# Designing a minibinder for a Spirochaetota 8-oxo-dGTP diphosphatase

The target was 8-oxo-dGTP diphosphatase from a Spirochaetota bacterium. Its binding site comprised a largely hydrophobic strand surface, a neighboring helix and loops rich in lysine and glutamate.

Target sequence: MERRSVAGIVVCKEKVLIGKRKPGGPIGLLWEFPGGKVEDGESDAEALHREFLEEFDVEVKPLCPLGSSKFQSSSGERILTAWLVAVKEGAEFVLKEHSRIAWVLPQDLGEVDLADSDKKLLPILLQSLQKALGQSCVFS

Starting binder, 81 residues: SMSKEEKEKEIKELKKLIKKLDKTTWDILDILTELYEKYAKDDEEKSQEFIDIFLRLFRIYFGIRDELQSRVNELEEELAA

Structure prediction before any mutation:
Amino acid sequence: MERRSVAGIVVCKEKVLIGKRKPGGPIGLLWEFPGGKVEDGESDAEALHREFLEEFDVEVKPLCPLGSSKFQSSSGERILTAWLVAVKEGAEFVLKEHSRIAWVLPQDLGEVDLADSDKKLLPILLQSLQKALGQSCVFS
Amino acid sequence: SMSKEEKEKEIKELKKLIKKLDKTTWDILDILTELYEKYAKDDEEKSQEFIDIFLRLFRIYFGIRDELQSRVNELEEELAA
Repeated sequence: MERRSVAGIVVCKEKVLIGKRKPGGPIGLLWEFPGGKVEDGESDAEALHREFLEEFDVEVKPLCPLGSSKFQSSSGERILTAWLVAVKEGAEFVLKEHSRIAWVLPQDLGEVDLADSDKKLLPILLQSLQKALGQSCVFS
Repeated sequence: SMSKEEKEKEIKELKKLIKKLDKTTWDILDILTELYEKYAKDDEEKSQEFIDIFLRLFRIYFGIRDELQSRVNELEEELAA
């Protein structure tokens, strides 16, 4: 059985959402892209929808996966899949499981004290965002 | 220059346009997600094309929305002065 986790990549005005978990958990002082474990019988998209409701009381629309990486957890190896996720503008994030949230430019993510699993996503995320930003409307 | 009443009316109309933009963008995302699921999810090249489309849509949406919201903010600041 694959052990799967999901991370929601919420983009607003060129910035991405990160959250800092409340103290006392396994990653308690580190930042993450919000998400969590995929439960039995649940798709990645369903897990993201559930996790954002549980953690923030916010409805989201999972759009498409961006890529995956493997990481070691206390219970063994896991696969973390990053998904592009939309939220309605003006959504109020109720911080049920995080002490803080922040919106960070992709180029600044390397300076953030991210959890190890989330750090492994950075090359995938930067490639996807750089390609989109690097495409211009040229004359043709 | 604009009167107080004219500023209040323009704010109302701009907020209405922002709500319309938000709804329309959400509906476009629904369509794109359906197309992704049907045509792109099992094809690496097509999947990357959809990632690019989603991100370009966000850029356009936030660009327009920021312009409208900035005008609302300007008028609200003038009314508070």

All structures and binding effects described here were computed, and none was measured.

The binder met the target with two helices. Each candidate added one mutation to the running best, which at first was the starting design.

## Thr33Val

For the Thr33Val variant, predicted affinity rose relative to the starting design. Thr33, in binder helix 1, only grazed target Pro62 and Leu63, whereas valine packed against Leu63. Valine has a methyl group in place of threonine's hydroxyl, which probably suited this nonpolar neighbor. The mutation was carried forward.

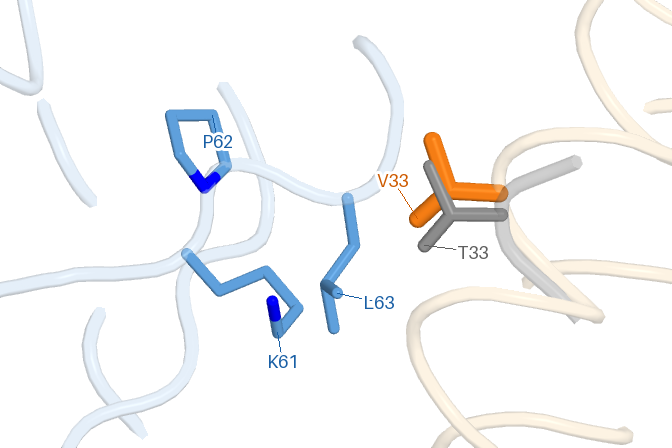
Thr33Val is shown with the old side chain in gray, the new one in orange, and target Lys61, Pro62 and Leu63 in blue. These views use one predicted model apiece and draw its polar contacts as dashes; a bond that most other predictions lack is treated as absent in the text.

## Gln48Asp

With Gln48Asp, the candidate was predicted to match the running best. Gln48, in binder helix 2, brushed target Ser128 and Lys131, and the shorter aspartate held no lasting contact. There was apparently little to lose, and glutamine stayed.

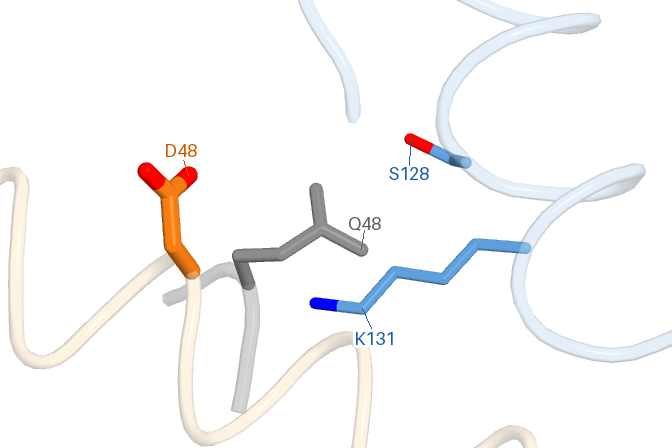
Gln48Asp is shown with target Ser128 and Lys131.

## Asp52His

Asp52His was evaluated for its effect on binding, and the prediction was neutral. In binder helix 2, histidine rested against target Ala132, which aspartate had scarcely reached. Closer contact with so small a side chain seemed to add little, and the mutation was not kept.

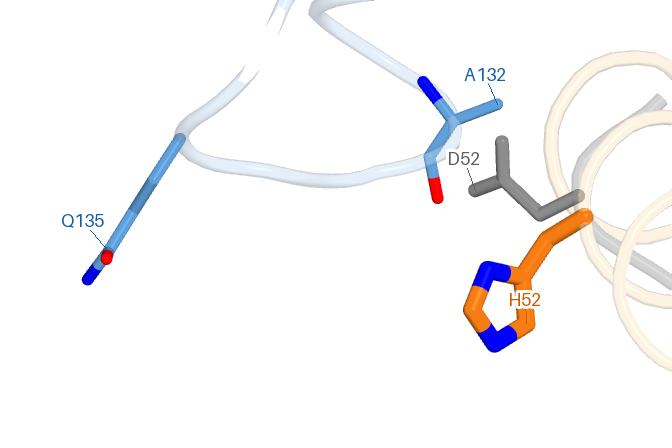
Asp52His is shown with target Ala132 and Gln135.

## Phe54Lys

Given Phe54Lys, the binder was expected to bind far worse. Phe54, in binder helix 2, had lain against target Leu63, Cys64 and Leu84, but the lysine variant could not be placed reliably on the target. Its contacts were therefore unknown, although the cost of burying a charge in a hydrophobic patch was a likely explanation. Phenylalanine stayed.

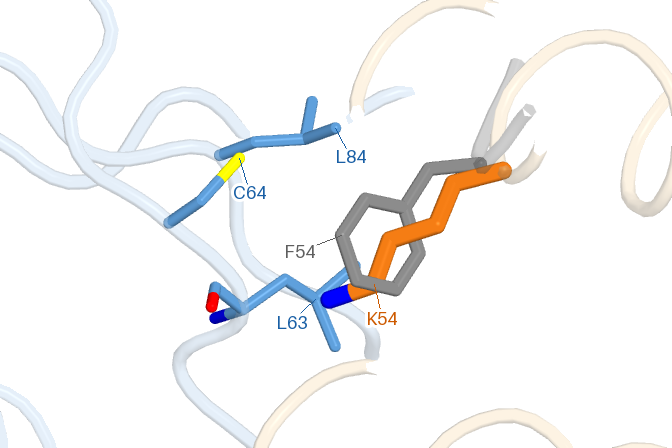
Phe54Lys is overlaid on the earlier design's pose, with target Leu63, Cys64 and Leu84.

## Trp26Met

For the Trp26Met variant, modelled affinity fell relative to the running best. Trp26, in binder helix 1, had spanned target Val60, Lys61, Ala86, Val87 and Lys88. With methionine the binder sat differently, and the new side chain met target Lys61, Leu63 and Phe139. The broad indole ring may have helped set the binder's orientation, and it was retained.

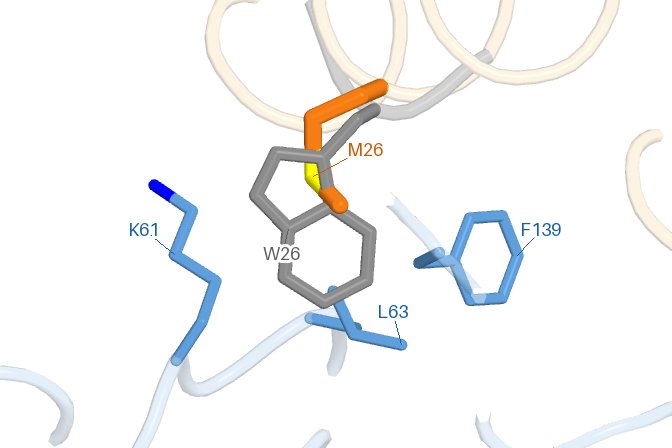
Trp26Met is shown with target Lys61, Leu63 and Phe139, with the old binder overlaid on the new pose.

## Arg65Tyr

With Arg65Tyr, the running best was outperformed in predicted binding. Both side chains, in binder helix 2, lay against target Glu89, so that contact alone did not explain the gain. Elsewhere, binder Asp22 and Gln48 gained packing against target Lys88 and Ser128 respectively, and binder Tyr61 formed a hydrogen bond to the Glu89 backbone. The ring may have helped seat the binder along this loop. The mutation joined Thr33Val in the running best.

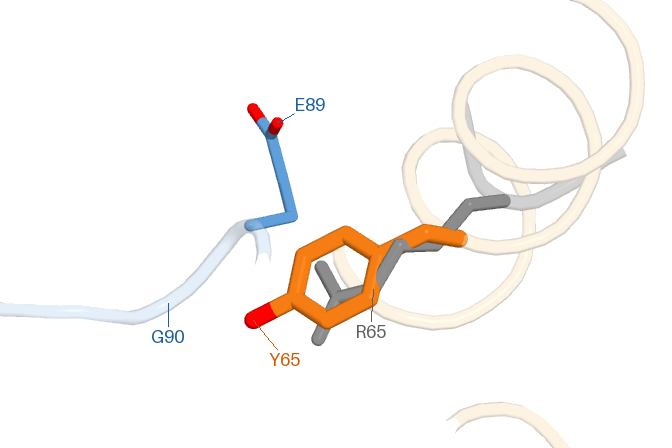
Arg65Tyr is shown with target Glu89 and Gly90.

## Arg59Ala

The computed effect of Arg59Ala on binding was neutral. Arg59, in binder helix 2, had donated a hydrogen bond to the backbone of target Ala132. Alanine made no persistent contact, and binder Gln48 also lost its packing against target Ser128. Both interactions appeared dispensable, but the running best was unchanged.

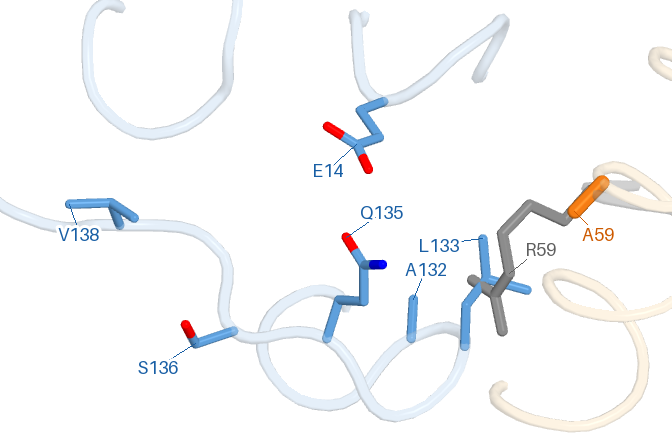
Arg59Ala is shown with target residues including Glu14, Ala132 and Ser136.

## Asp22Tyr

Given Asp22Tyr, the binder was predicted to bind worse. In binder helix 1, tyrosine kept aspartate's contact with target Lys88, added packing against target Glu89 and hydrogen-bonded to its backbone. However, binder Tyr61 lost those same interactions with Glu89, and binder Gln48 lost its packing against target Ser128. The two tyrosines may have competed for one spot, so that a new bond displaced an existing one. Aspartate stayed.

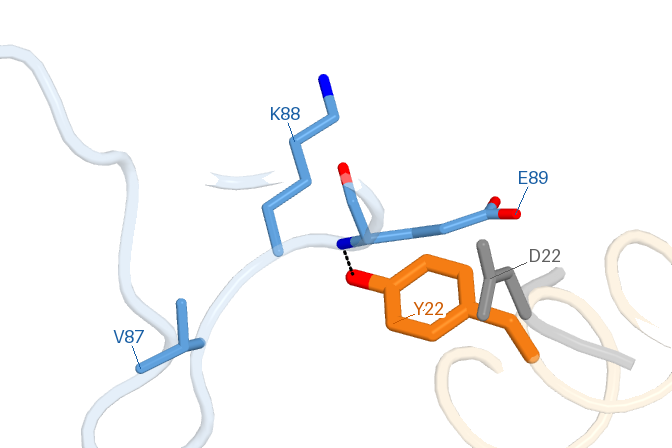
Asp22Tyr is shown with target Val87, Lys88 and Glu89.

## Arg59Gln

For the Arg59Gln variant, predicted affinity stayed level. Glutamine can donate hydrogen bonds, yet it neither replaced arginine's bond to the target Ala132 backbone nor found another stable partner. As with alanine, the loss seemed to cost little. The mutation was not adopted.

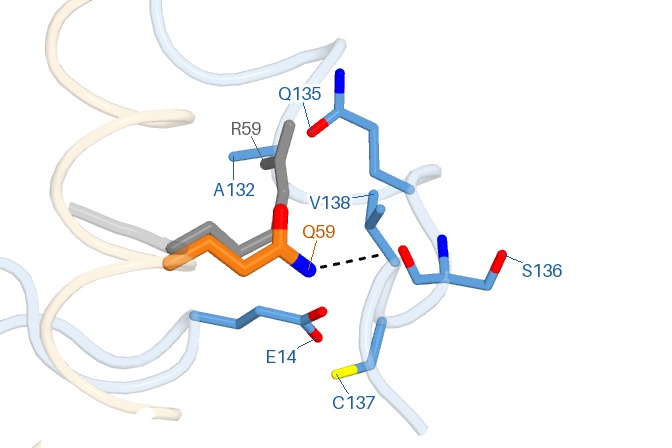
Arg59Gln is shown with target residues including Glu14, Ala132 and Gln135.

## Val33Ile

With Val33Ile, the running best was matched in modelled binding. Isoleucine kept valine's packing against target Leu63 and also reached target Lys61. Once this binder position was nonpolar, an extra carbon apparently offered no clear benefit, and valine stayed.

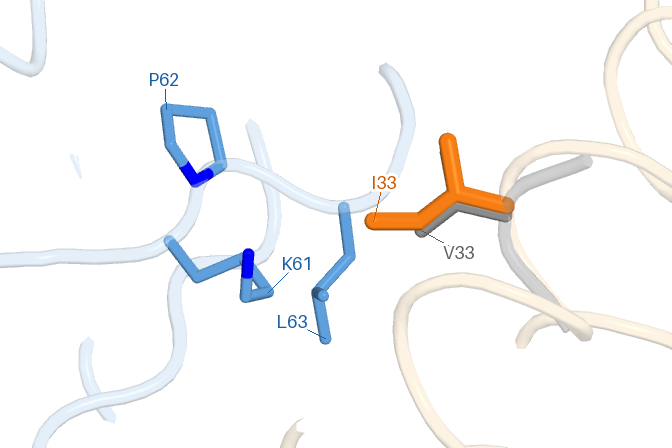
Val33Ile is shown with target Lys61, Pro62 and Leu63.

## Phe58Trp

Phe58Trp was evaluated for binding, and the prediction was unfavorable. Phe58, in binder helix 2, had covered target Leu63, Leu84 and Ala86. Tryptophan kept Ala86 but traded the leucines for target Val87 and Lys88, while binder Gln48 lost its packing against target Ser128. The larger ring probably fitted poorly over the strands and was pushed toward the loop. It was not kept.

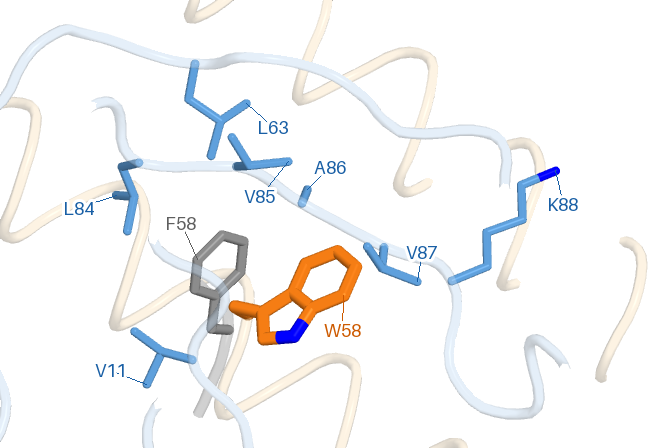
Phe58Trp is shown with target residues including Leu63, Leu84, Ala86, Val87 and Lys88.

## Tyr61Asp

Given Tyr61Asp, the binder was expected to bind more weakly. Tyr61, in binder helix 2, had packed against target Glu89 and hydrogen-bonded to its backbone. Aspartate instead put a negative charge near that glutamate, and binder Gln48 again lost its packing against target Ser128. Repulsion and the missing tyrosine contacts could both have contributed. Tyrosine stayed.

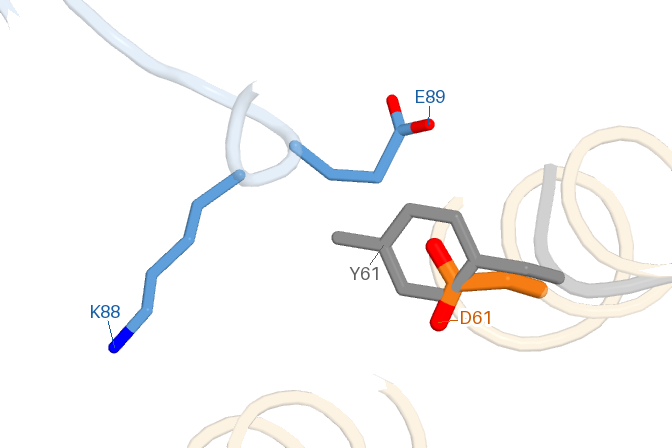
Tyr61Asp is shown with target Lys88 and Glu89.

## Phe58Leu

For the Phe58Leu variant, computed affinity rose relative to the running best. Leucine only skimmed target Leu63 and Ala86, where phenylalanine had packed against both and against Leu84, so the contacts did not explain the gain. Together with the tryptophan result, it suggested that space here was limited and a smaller side chain let the helix settle more easily. The mutation was carried forward with Thr33Val + Arg65Tyr.

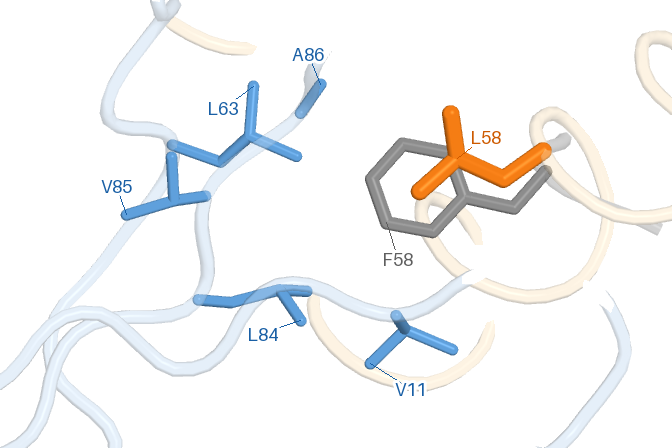
Phe58Leu is shown with target Val11, Leu63, Leu84, Val85 and Ala86.

## Gln48Asn

With Gln48Asn, the candidate was predicted to bind about as well as the running best. Binder Gln48 by now formed a hydrogen bond to the backbone of target Ser128, while the shorter asparagine merely brushed target Lys131. That bond seemed to contribute little, and the running best stood.

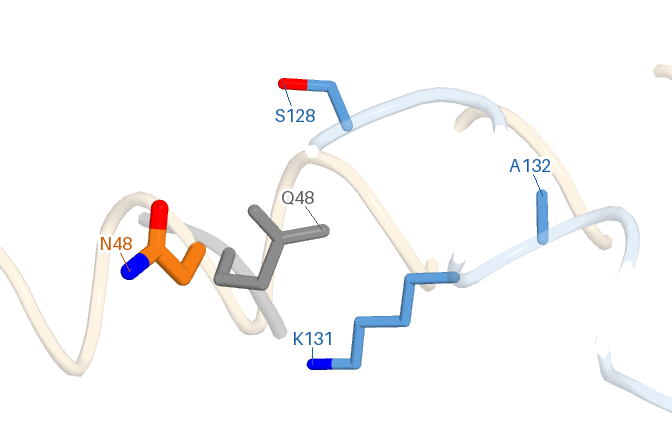
Gln48Asn is shown with target Ser128, Lys131 and Ala132.

## Phe54Met

The predicted effect of Phe54Met on binding was neutral. Methionine kept the packing against target Leu63 but not Cys64 or Leu84, and binder Asp52 gained contact with target Lys131. Set beside the earlier lysine result, this suggested that the position needed hydrophobic character more than an aromatic ring. Phenylalanine was retained.

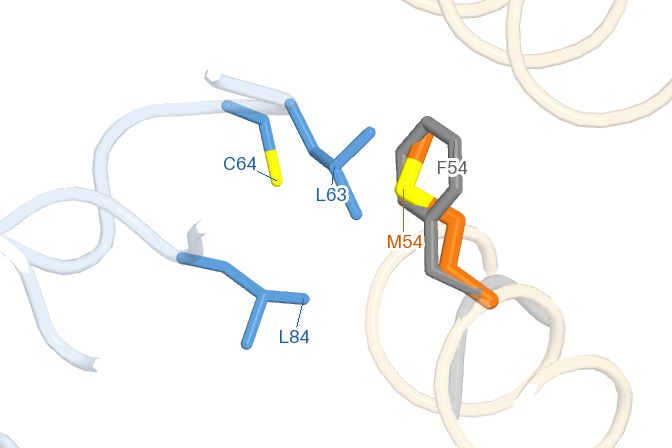
Phe54Met is shown with target Leu63, Cys64 and Leu84.

## Asp52Glu

Given Asp52Glu, the binder was expected to bind much as before. Aspartate had lightly touched target Lys131 and Ala132, and the longer glutamate packed against Ala132. As with histidine, reaching that alanine brought no clear gain, so aspartate stayed.

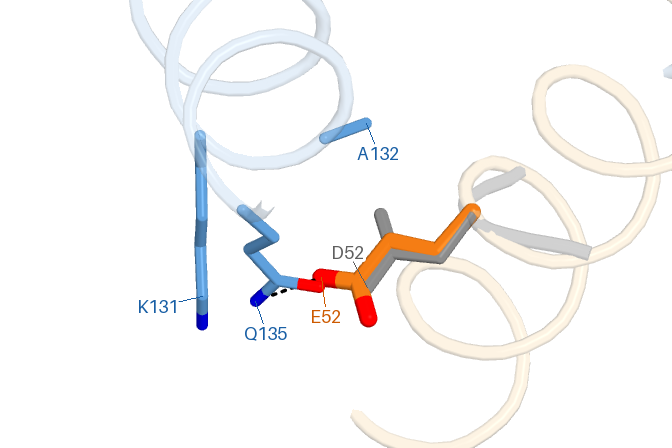
Asp52Glu is shown with target Lys131, Ala132 and Gln135.

## Arg59Asn

For the Arg59Asn variant, modelled affinity stayed level. In this running best, binder Arg59 formed a salt bridge with target Glu14 and a hydrogen bond with target Ser136, whereas asparagine only grazed target Phe139. Water competes for such polar groups, which may explain why alanine, glutamine and asparagine were all tolerated. Arginine stayed.

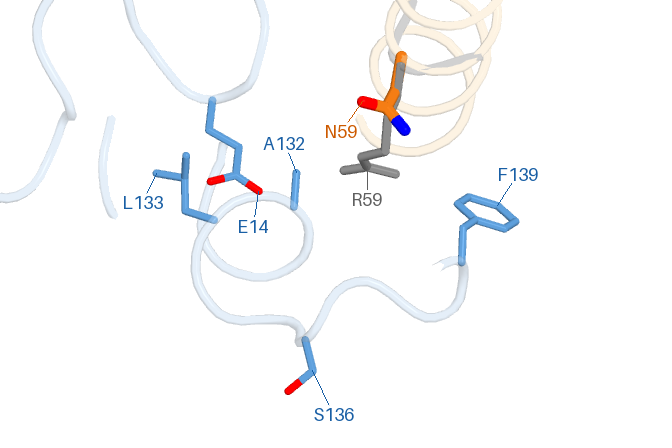
Arg59Asn is shown with target residues including Glu14, Ser136 and Phe139.

## Thr33Val + Phe58Leu + Arg65Tyr

The best design overall carried Thr33Val + Phe58Leu + Arg65Tyr. It was predicted to bind far better than the starting design, and its interface was modelled with confidence.

Final sequence: SMSKEEKEKEIKELKKLIKKLDKTTWDILDILVELYEKYAKDDEEKSQEFIDIFLRLLRIYFGIYDELQSRVNELEEELAA

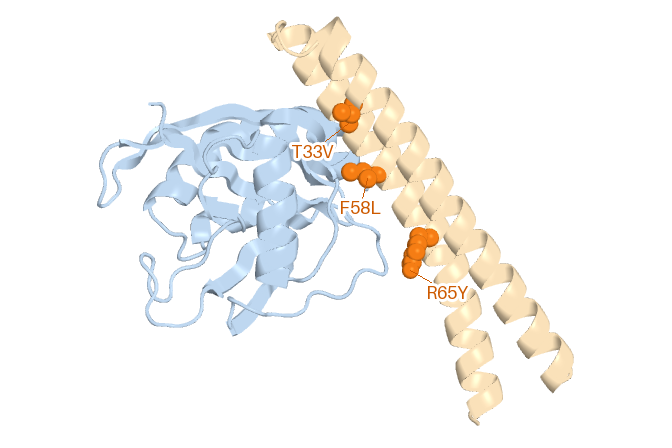
The final complex is shown with the target in pale blue, the binder in pale orange, and the Thr33Val + Phe58Leu + Arg65Tyr side chains as orange spheres.

## What this target wanted from a binder

The predictions favored nonpolar side chains over the target strands around Leu63 and Leu84: valine or isoleucine at binder position 33, phenylalanine or methionine at 54, and leucine in preference to an aromatic ring at 58. Binder Leu29, Tyr36, Ile51 and Leu55 extended this packing, and binder Asp30 and Asp66 formed salt bridges with target Lys61 and Lys13 respectively, but none of these was tested by mutation.

Along the target loop from Val87 to Gly90, the predictions favored aromatic binder residues. Trp26 supplied broad packing, while Tyr61 and Tyr65 hydrogen-bonded to the backbone of target Glu89 and Gly90 in the final model. Binder positions 48, 52 and 59, facing the target helix, tolerated every substitution tried without a clear gain.

The predictions argued most strongly against lysine at binder position 54, amid the hydrophobic patch. They also disfavored methionine in place of the broad ring at 26, the bulk of tryptophan at 58, aspartate at 61 beside target Glu89, and a tyrosine at 22 that appeared to compete with binder Tyr61.